An arginine on a helix of barstar, the barnase inhibitor from Micromonospora, marks this binding site, offering a charged tip and a long, partly nonpolar stem beside a patch of aromatic side chains.

Target sequence: MSASWVIDLDGDVDRATLGRLRAVLGLSEVGRLGDDWDELFGEVKRTIAGVSTNVGLWRDVDSRGWRLDIDLLAEPDDSDVQDLLAAVRAQVEAAGVQVASIASRR

Starting minibinder, 74 residues: SSELNRLDAALIAELKKPVAGLRAQIAEIEANNPPADPKAIEAIIDLQFQLLPLFNRIAEARDRIREREKEENQ

Here is the predicted structure of the unmutated complex.
């Protein structure tokens, strides 16, 4: 059973803040064509707190909101998931961005 | 309301032209540069930021069409 988490970011992400987010999260991919609703500003497959993940930074065209999509590529236990989410929040805050919410998406 | 939907559809079609142009520029940069080249990534991000206001206007026009159709079906 794979799980996804969505971290909604608080406020707008300007060009400089995007650079800091990409650096702290280790994102490398940009631009993804196809869907007119969302745009990808960074993506990486990495291990965070011992958990194999795919992390994507997206901008939702309808809400103008910025979010991280975190897909778990293995089945970690709950404490490993909480360590993962805490690590990602710390990285986002180190970039100068506040987290508005964290929710699972089955 | 049918005329307003036609105008919004025409606006969407016109906005898709600069979108296609910017996406072609991104594709050209990707084709001509190594993956993860820092200067190429910066240029692509600059083009992505230019896409955002165009996407916003397209989404707003689509929302207007969708709302008019919902009200006409009531």
């Amino acid at each position: 059973m794979s799980a996804s988490w969505v971290i909604d970011l608080d406020g707008d992400v300007d060009r400089a803040t995007l650079g800091r987010l990409r650096a702290v999260l280790g994102l490398s991919e940009v631009g993804r064509l196809g869907d007119d609703w969302d745009e990808l500003f960074g993506e990486v497959k990495r291990t965070i707190a011992g958990v194999s993940t795919n992390v994507g930074l997206w901008r939702d065209v309808d809400s103008r909101g910025w979010r991280l999509d975190i897909d778990l590529l293995a089945e970690p236990d709950d404490s490993d998931v909480q360590d993962l989410l805490a690590a990602v929040r710390a990285q986002v805050e180190a970039a100068g961005v506040q987290v508005a919410s964290i929710a699972s998406r089955r | 309301s049918s005329e307003l939907n036609r105008l919004d559809a025409a606006l969407i079609a016109e906005l898709k032209k600069p979108v296609a142009g910017l996406r072609a520029q991104i594709a050209e940069i990707e084709a001509n540069n190594p993956p993860a080249d820092p200067k190429a990534i910066e240029a692509i991000i600059d083009l992505q930021f230019q896409l955002l206001p165009l996407f916003n206007r397209i989404a707003e026009a689509r929302d207007r069409i969708r709302e008019r159709e919902k009200e006409e079906n009531q």

Structures and outcomes alike are computed here: each verdict rests on a predicted interface, not on an experiment.

That arginine, the target's Arg15, forms salt bridges with Glu42 and Asp46 on the binder's second helix. From the same helix, Ile45, Phe49 and Leu52 cover the target's Leu18, Phe41 and Trp66. Each mutant is compared with the parent, the best design up to that point.

The first mutant combines E42A, Q48Y and F55Y on the second helix. In the parent, Glu42 pairs with target Arg15, Gln48 hydrogen-bonds to target Glu39 and the Leu40 backbone, and Phe55 rests on target Val61. The mutant scores far below the parent and has no reliable placement on the target. Lost polar bonds are a plausible cause, though the three mutations cannot be separated.

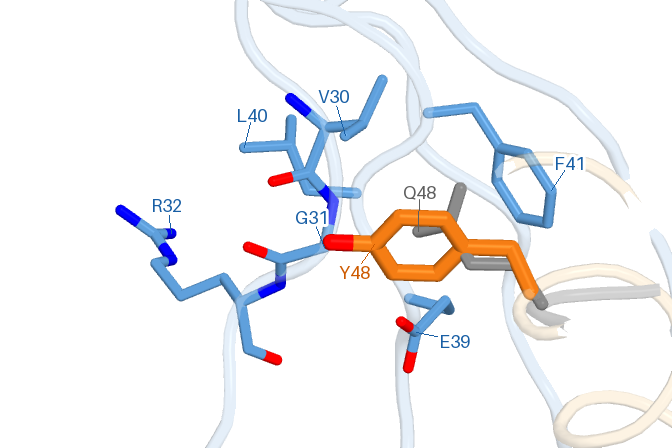
Q48Y overlaid on the parent's pose near target Glu39, Leu40 and Phe41, with the old side chain gray, the new one orange and target residues blue. The close-ups each come from a single predicted structure, whose polar contacts are dashed; the text goes by what most predictions agree on, which may be fewer bonds.

R23G removes a first-helix side chain lying against target Leu33, while N56D alters a second-helix amide that hydrogen-bonds to target Arg59. The pair comes out ahead in the prediction and becomes the parent. Gly23 only grazes target Arg32, whereas Asp56 makes a salt bridge with Arg59 and stays against target Arg64. An acid beside two arginines is the likelier explanation, but neither mutation is tested alone.

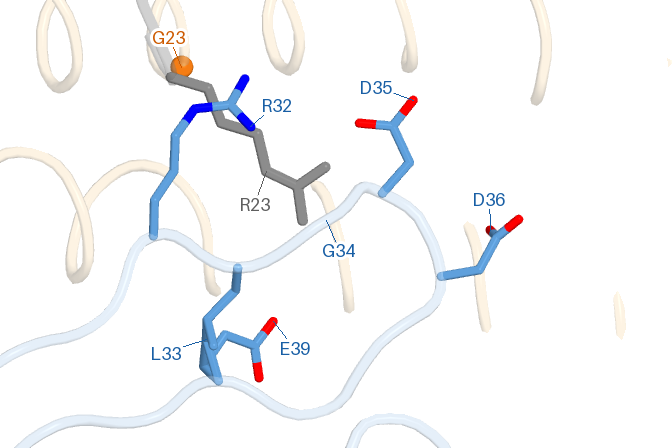
R23G beside target Arg32, Leu33 and Asp35.

Next come L52S, A59T and R62I. Leu52 sits on the target's Phe41, Arg59 and Trp66, Ala59 brushes its Val61 and Arg64, and Arg62 pairs with its Asp36. This mutant underperforms badly in silico, leaving no dependable contacts to inspect. Serine probably covers the aromatic patch poorly, and isoleucine cannot keep the salt bridge.

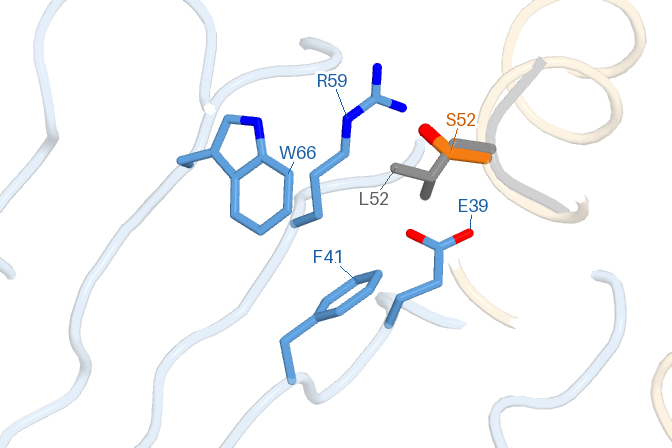
L52S on the parent's pose, with target Phe41, Arg59 and Trp66.

E30M changes a first-helix glutamate with no lasting target contact, and F49Y changes the ring nestled among target Asp14, Arg15, Leu18, Phe41 and Trp66. Together they are predicted to be very harmful. The binder's position becomes uncertain, and this mutant alone cannot apportion the loss.

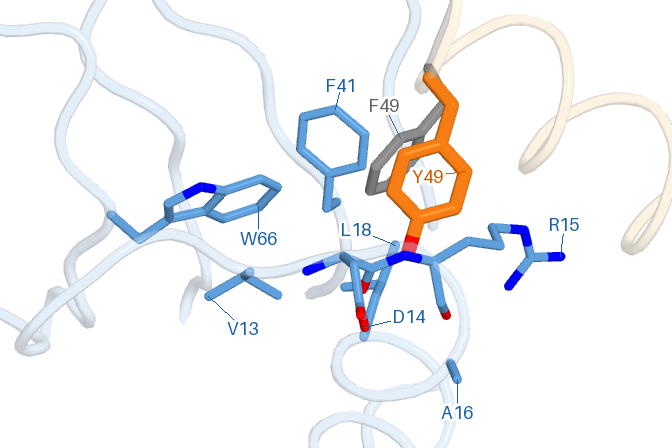
F49Y on the parent's pose, among target Arg15, Leu18, Phe41 and Trp66.

D46R reverses the charge of a binder residue that forms a salt bridge with target Arg15. The mutant falls far behind in the prediction, with no convincing docked arrangement. An attraction has presumably become a repulsion, and the binder's remaining Glu42 does not compensate.

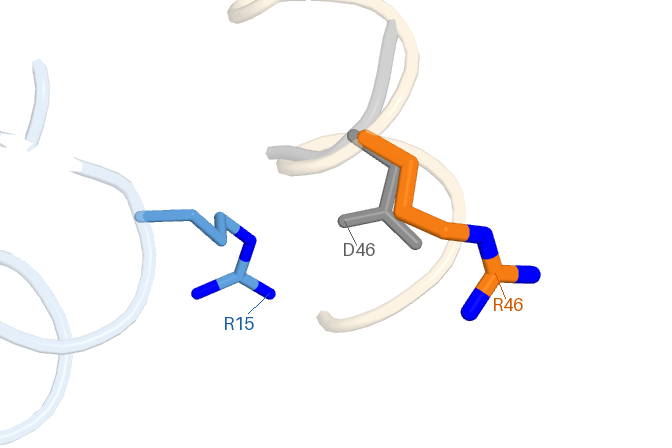
D46R on the parent's pose, next to target Arg15.

Q48S and E60D shorten two binder side chains. Gln48 lies on target Phe41 and hydrogen-bonds to the backbone of Gly31 and Leu40, while Glu60 only just reaches target Arg64. The result scores far below the parent, and its geometry is unreliable. Serine is probably too short to reach that backbone, although E60D may contribute.

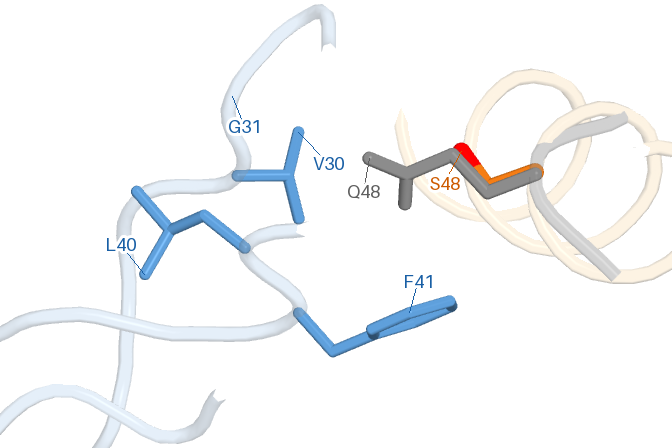
Q48S on the parent's pose, facing target Gly31, Leu40 and Phe41.

V19D, I45W and D56N span both helices. Val19 touches target Asp35, Ile45 fits against target Arg15, Arg22 and Val30, and Asp56 pairs with target Arg59. In silico the mutant underperforms by a wide margin and finds no settled position. Each mutation is suspect: one sets an acid beside an acid, one may crowd the interface, and one gives up a salt bridge.

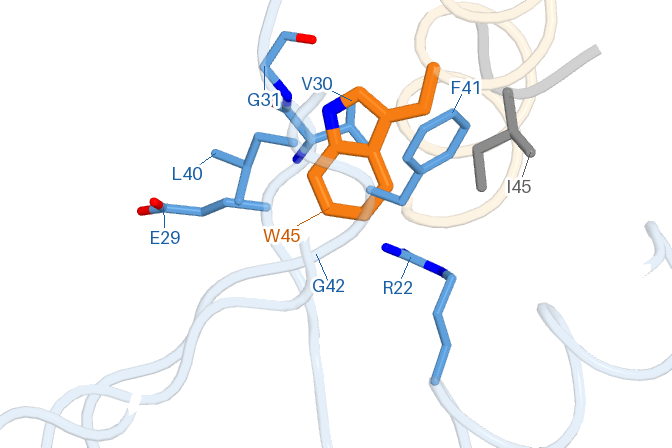
I45W on the parent's pose, near target Arg22, Val30 and Phe41.

F49Y now appears alone, adding a hydroxyl to the binder ring that contacts target Leu18, Phe41 and Trp66. The prediction puts it far behind the parent, without a trustworthy complex. A single added oxygen is enough, which suggests that the pocket lacks either room or a hydrogen-bond partner for it.

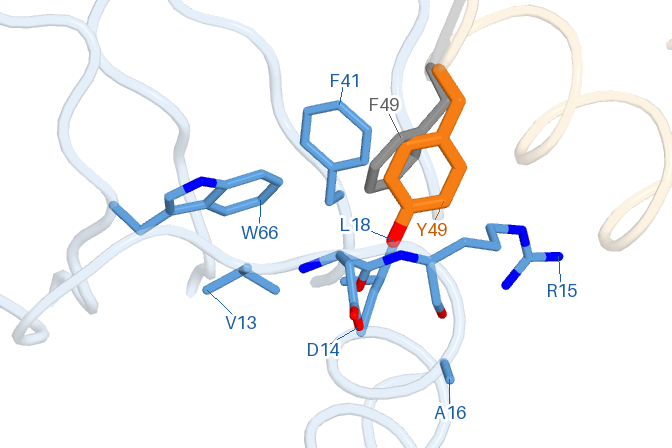
F49Y on the parent's pose, with target Asp14, Arg15, Leu18 and Trp66.

Another mutant carries Q48Y, F49V and R62A. In the parent, Gln48 bonds to the target backbone, Phe49 fills the pocket by target Trp66, and Arg62 pairs with target Asp36. The combination is predicted to be strongly harmful. No new contacts can be trusted, but valine likely underfills the pocket while the other two mutations sacrifice polar bonds.

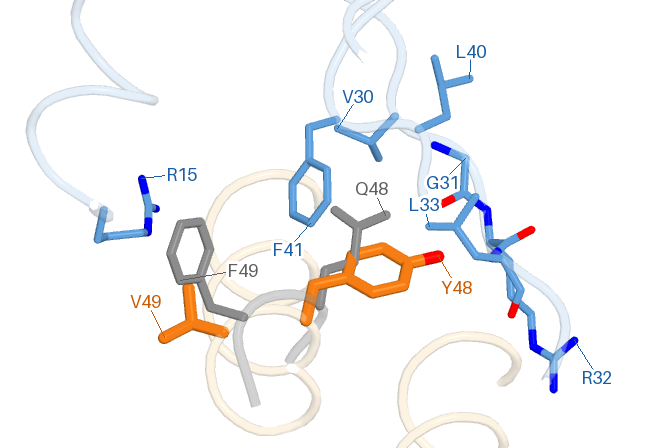
Q48Y and F49V on the parent's pose, by target Arg15, Gly31, Leu40 and Phe41.

E30M by itself replaces the binder glutamate that has no steady partner on the target. It scores far below the parent, and the binder is no longer placed with confidence. The contacts do not explain this loss.

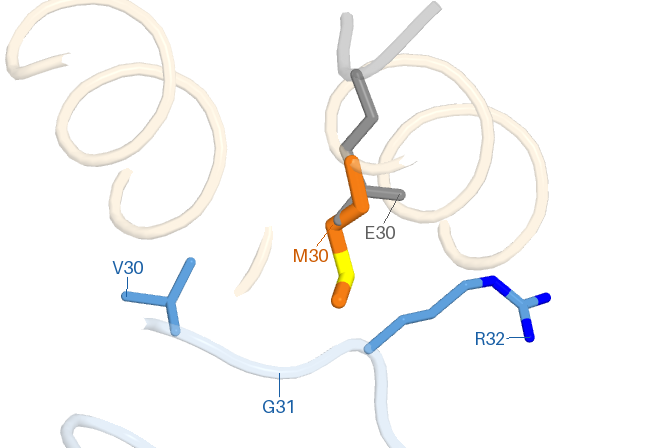
E30M on the parent's pose, near target Val30, Gly31 and Arg32.

L52V, F55R and R62E run along the second helix, where Leu52 covers target Phe41 and Trp66, Phe55 now leans on target Asp35 and Glu39, and Arg62 pairs with target Asp36. The mutant underperforms heavily in silico, with its binding mode unresolved. Valine has less reach than leucine and suits a helix less well, and Glu62 would face a like charge, so several causes are possible.

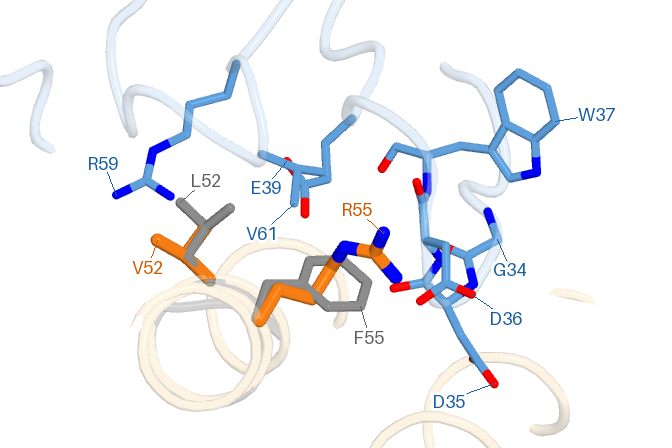
L52V and F55R on the parent's pose, with target Asp35, Glu39, Arg59 and Val61.

D46Y, Q48Y and F49W enlarge three binder residues: the acid paired with target Arg15, the amide bonded to the target backbone, and the ring in the pocket. This set comes out far behind in the prediction and yields no credible complex. Crowding and lost polar bonds probably both play a part.

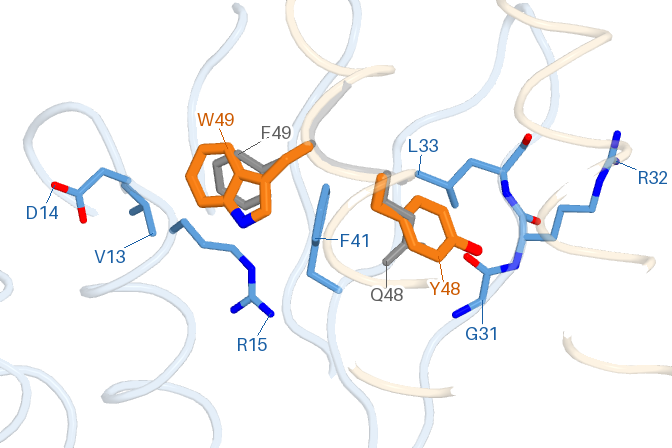
Q48Y and F49W on the parent's pose, near target Asp14, Arg15, Gly31 and Phe41.

V19K, E30M and F55Q arrive together. Val19 and Phe55 both touch target Asp35, Phe55 also meets target Glu39, and Glu30 has no regular contact. The mutant outperforms the parent in silico and takes its place. Lys19 hydrogen-bonds to the Asp35 backbone but sits near the like charge of target Arg32. Met30 skims target Val30, Gln55 rests on target Val61, and the binder's Ile45 regains contact with target Leu18. Since E30M alone is predicted to be harmful, its effect seems to depend on the accompanying mutations.

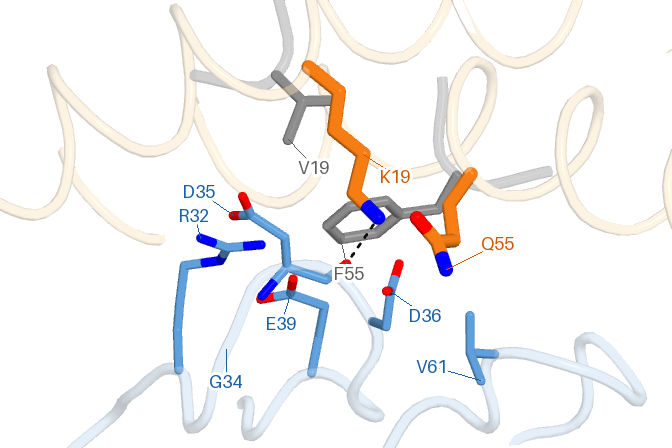
F55Q and V19K with target Arg32, Asp35, Glu39 and Val61.

Q55F restores the ring where the binder's Gln55 touches target Val61. It scores far below the new parent and loses a well-defined placement. Glutamine therefore matters in this background, perhaps because an amide suits the nearby target acids better. Earlier parents tolerate Phe55 alongside Glu30, however, and the contacts do not explain that difference.

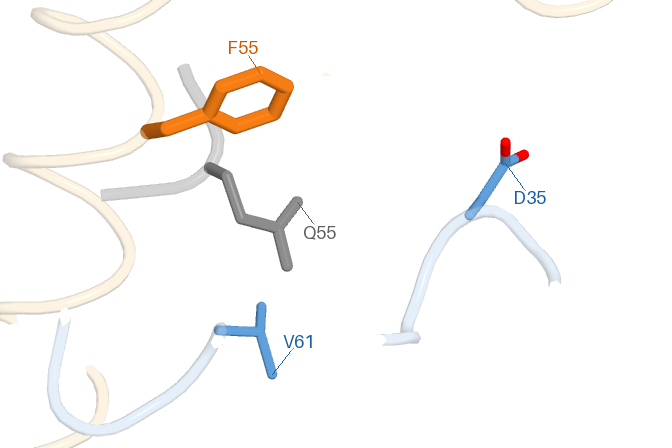
Q55F on the parent's pose, with target Asp35 and Val61.

K19V removes the binder lysine that bonds to the target's Asp35 backbone close to Arg32. The mutation is predicted to be helpful and is carried forward. Val19 lies against Asp35, and the binder's Lys16 gains a salt bridge with target Asp36. Ile45 reaches target Phe41, and Gln55 trades target Val61 for a hydrogen bond to Glu39. Relief of the repulsion from Arg32 may outweigh the lost backbone bond.

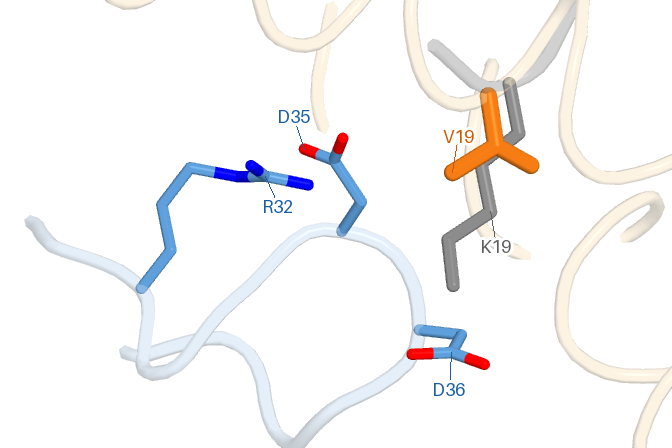
K19V beside target Arg32, Asp35 and Asp36.

E42D and Q55N each trim one methylene from the binder. Glu42 pairs with target Arg15, and Gln55 hydrogen-bonds to target Glu39 and the Asp35 backbone. The mutant ends up far behind in the prediction. Asp42 keeps the salt bridge, but Asn55 switches to target Asp38. The binder's Val19 and Ile26 lose touch with target Asp35 and Arg32, and Gln48 loses its bond to target Gly31. This pattern points toward the shorter amide, without clearing E42D.

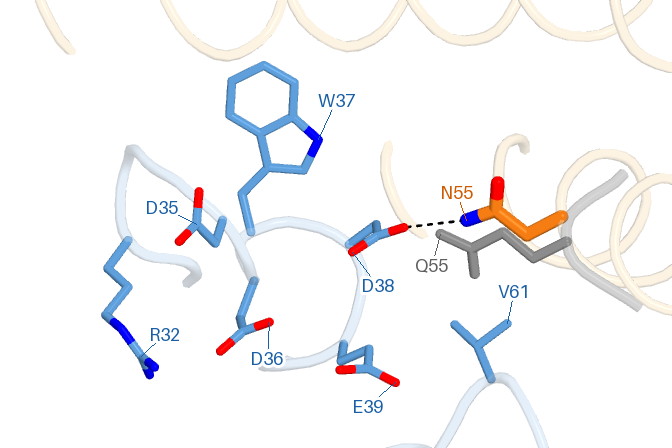
Q55N among target Asp35, Asp38 and Glu39.

I41N, L52D and A59D make three nonpolar binder positions polar. Ile41 lightly contacts the target around Arg22 and Val30, Leu52 covers its Phe41, Arg59 and Trp66, and Ala59 meets its Arg64. The mutant underperforms severely in silico, with no firm placement. Burying a charge against the aromatic patch may cost more than the nearby arginines repay, though the other mutations could share the blame.

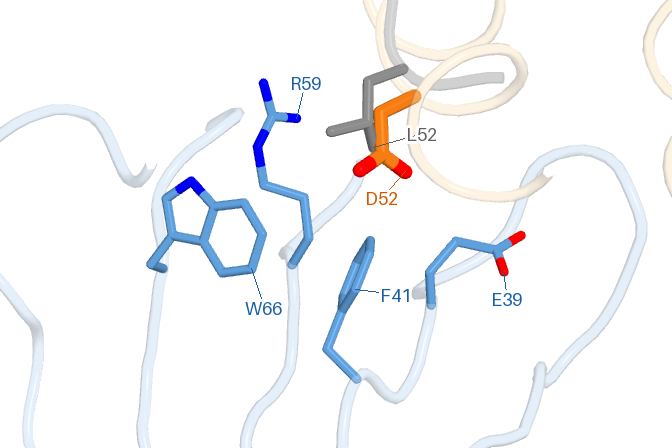
L52D on the parent's pose, with target Phe41, Arg59 and Trp66.

The best design of the series is the parent produced by K19V. It differs from the start by R23G, E30M, F55Q and N56D, scores far above it, and has a confidently predicted interface.

Final sequence: SSELNRLDAALIAELKKPVAGLGAQIAEIMANNPPADPKAIEAIIDLQFQLLPLQDRIAEARDRIREREKEENQ

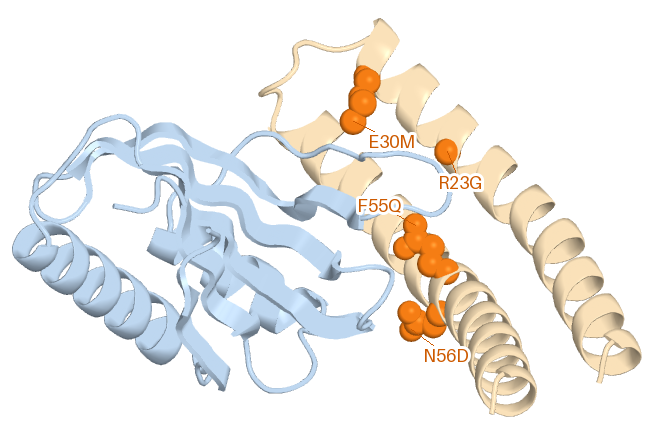
The whole final complex, with the target pale blue, the binder pale orange and the side chains that differ from the start as orange spheres.

Against this target, the predictions favor a helix with a closely fitted nonpolar center: binder Ile45, Phe49 and Leu52 over target Leu18, Phe41 and Trp66, with Ile44 on target Val30. Around it they favor complementary charges, with binder acids at 42 and 46 for target Arg15, acids at 56 and 63 for target Arg59 and Arg64, and Lys16 and Arg62 for target Asp36. Glutamines at binder positions 48 and 55 have the reach to hydrogen-bond to the target's backbone and Glu39, and valine is preferred over lysine at 19. Single mutations support Val19, Asp46, Phe49 and Gln55, while the other preferences rest on modelled contacts or combined mutations.

The predictions argue against a positive charge facing target Arg15, a hydroxyl on the binder's Phe49, and Met30 together with Phe55. With less certainty, they also disfavor bulkier residues at 45, 48 or 49, shorter ones at 48, 49 or 55, and a small or polar replacement for Leu52.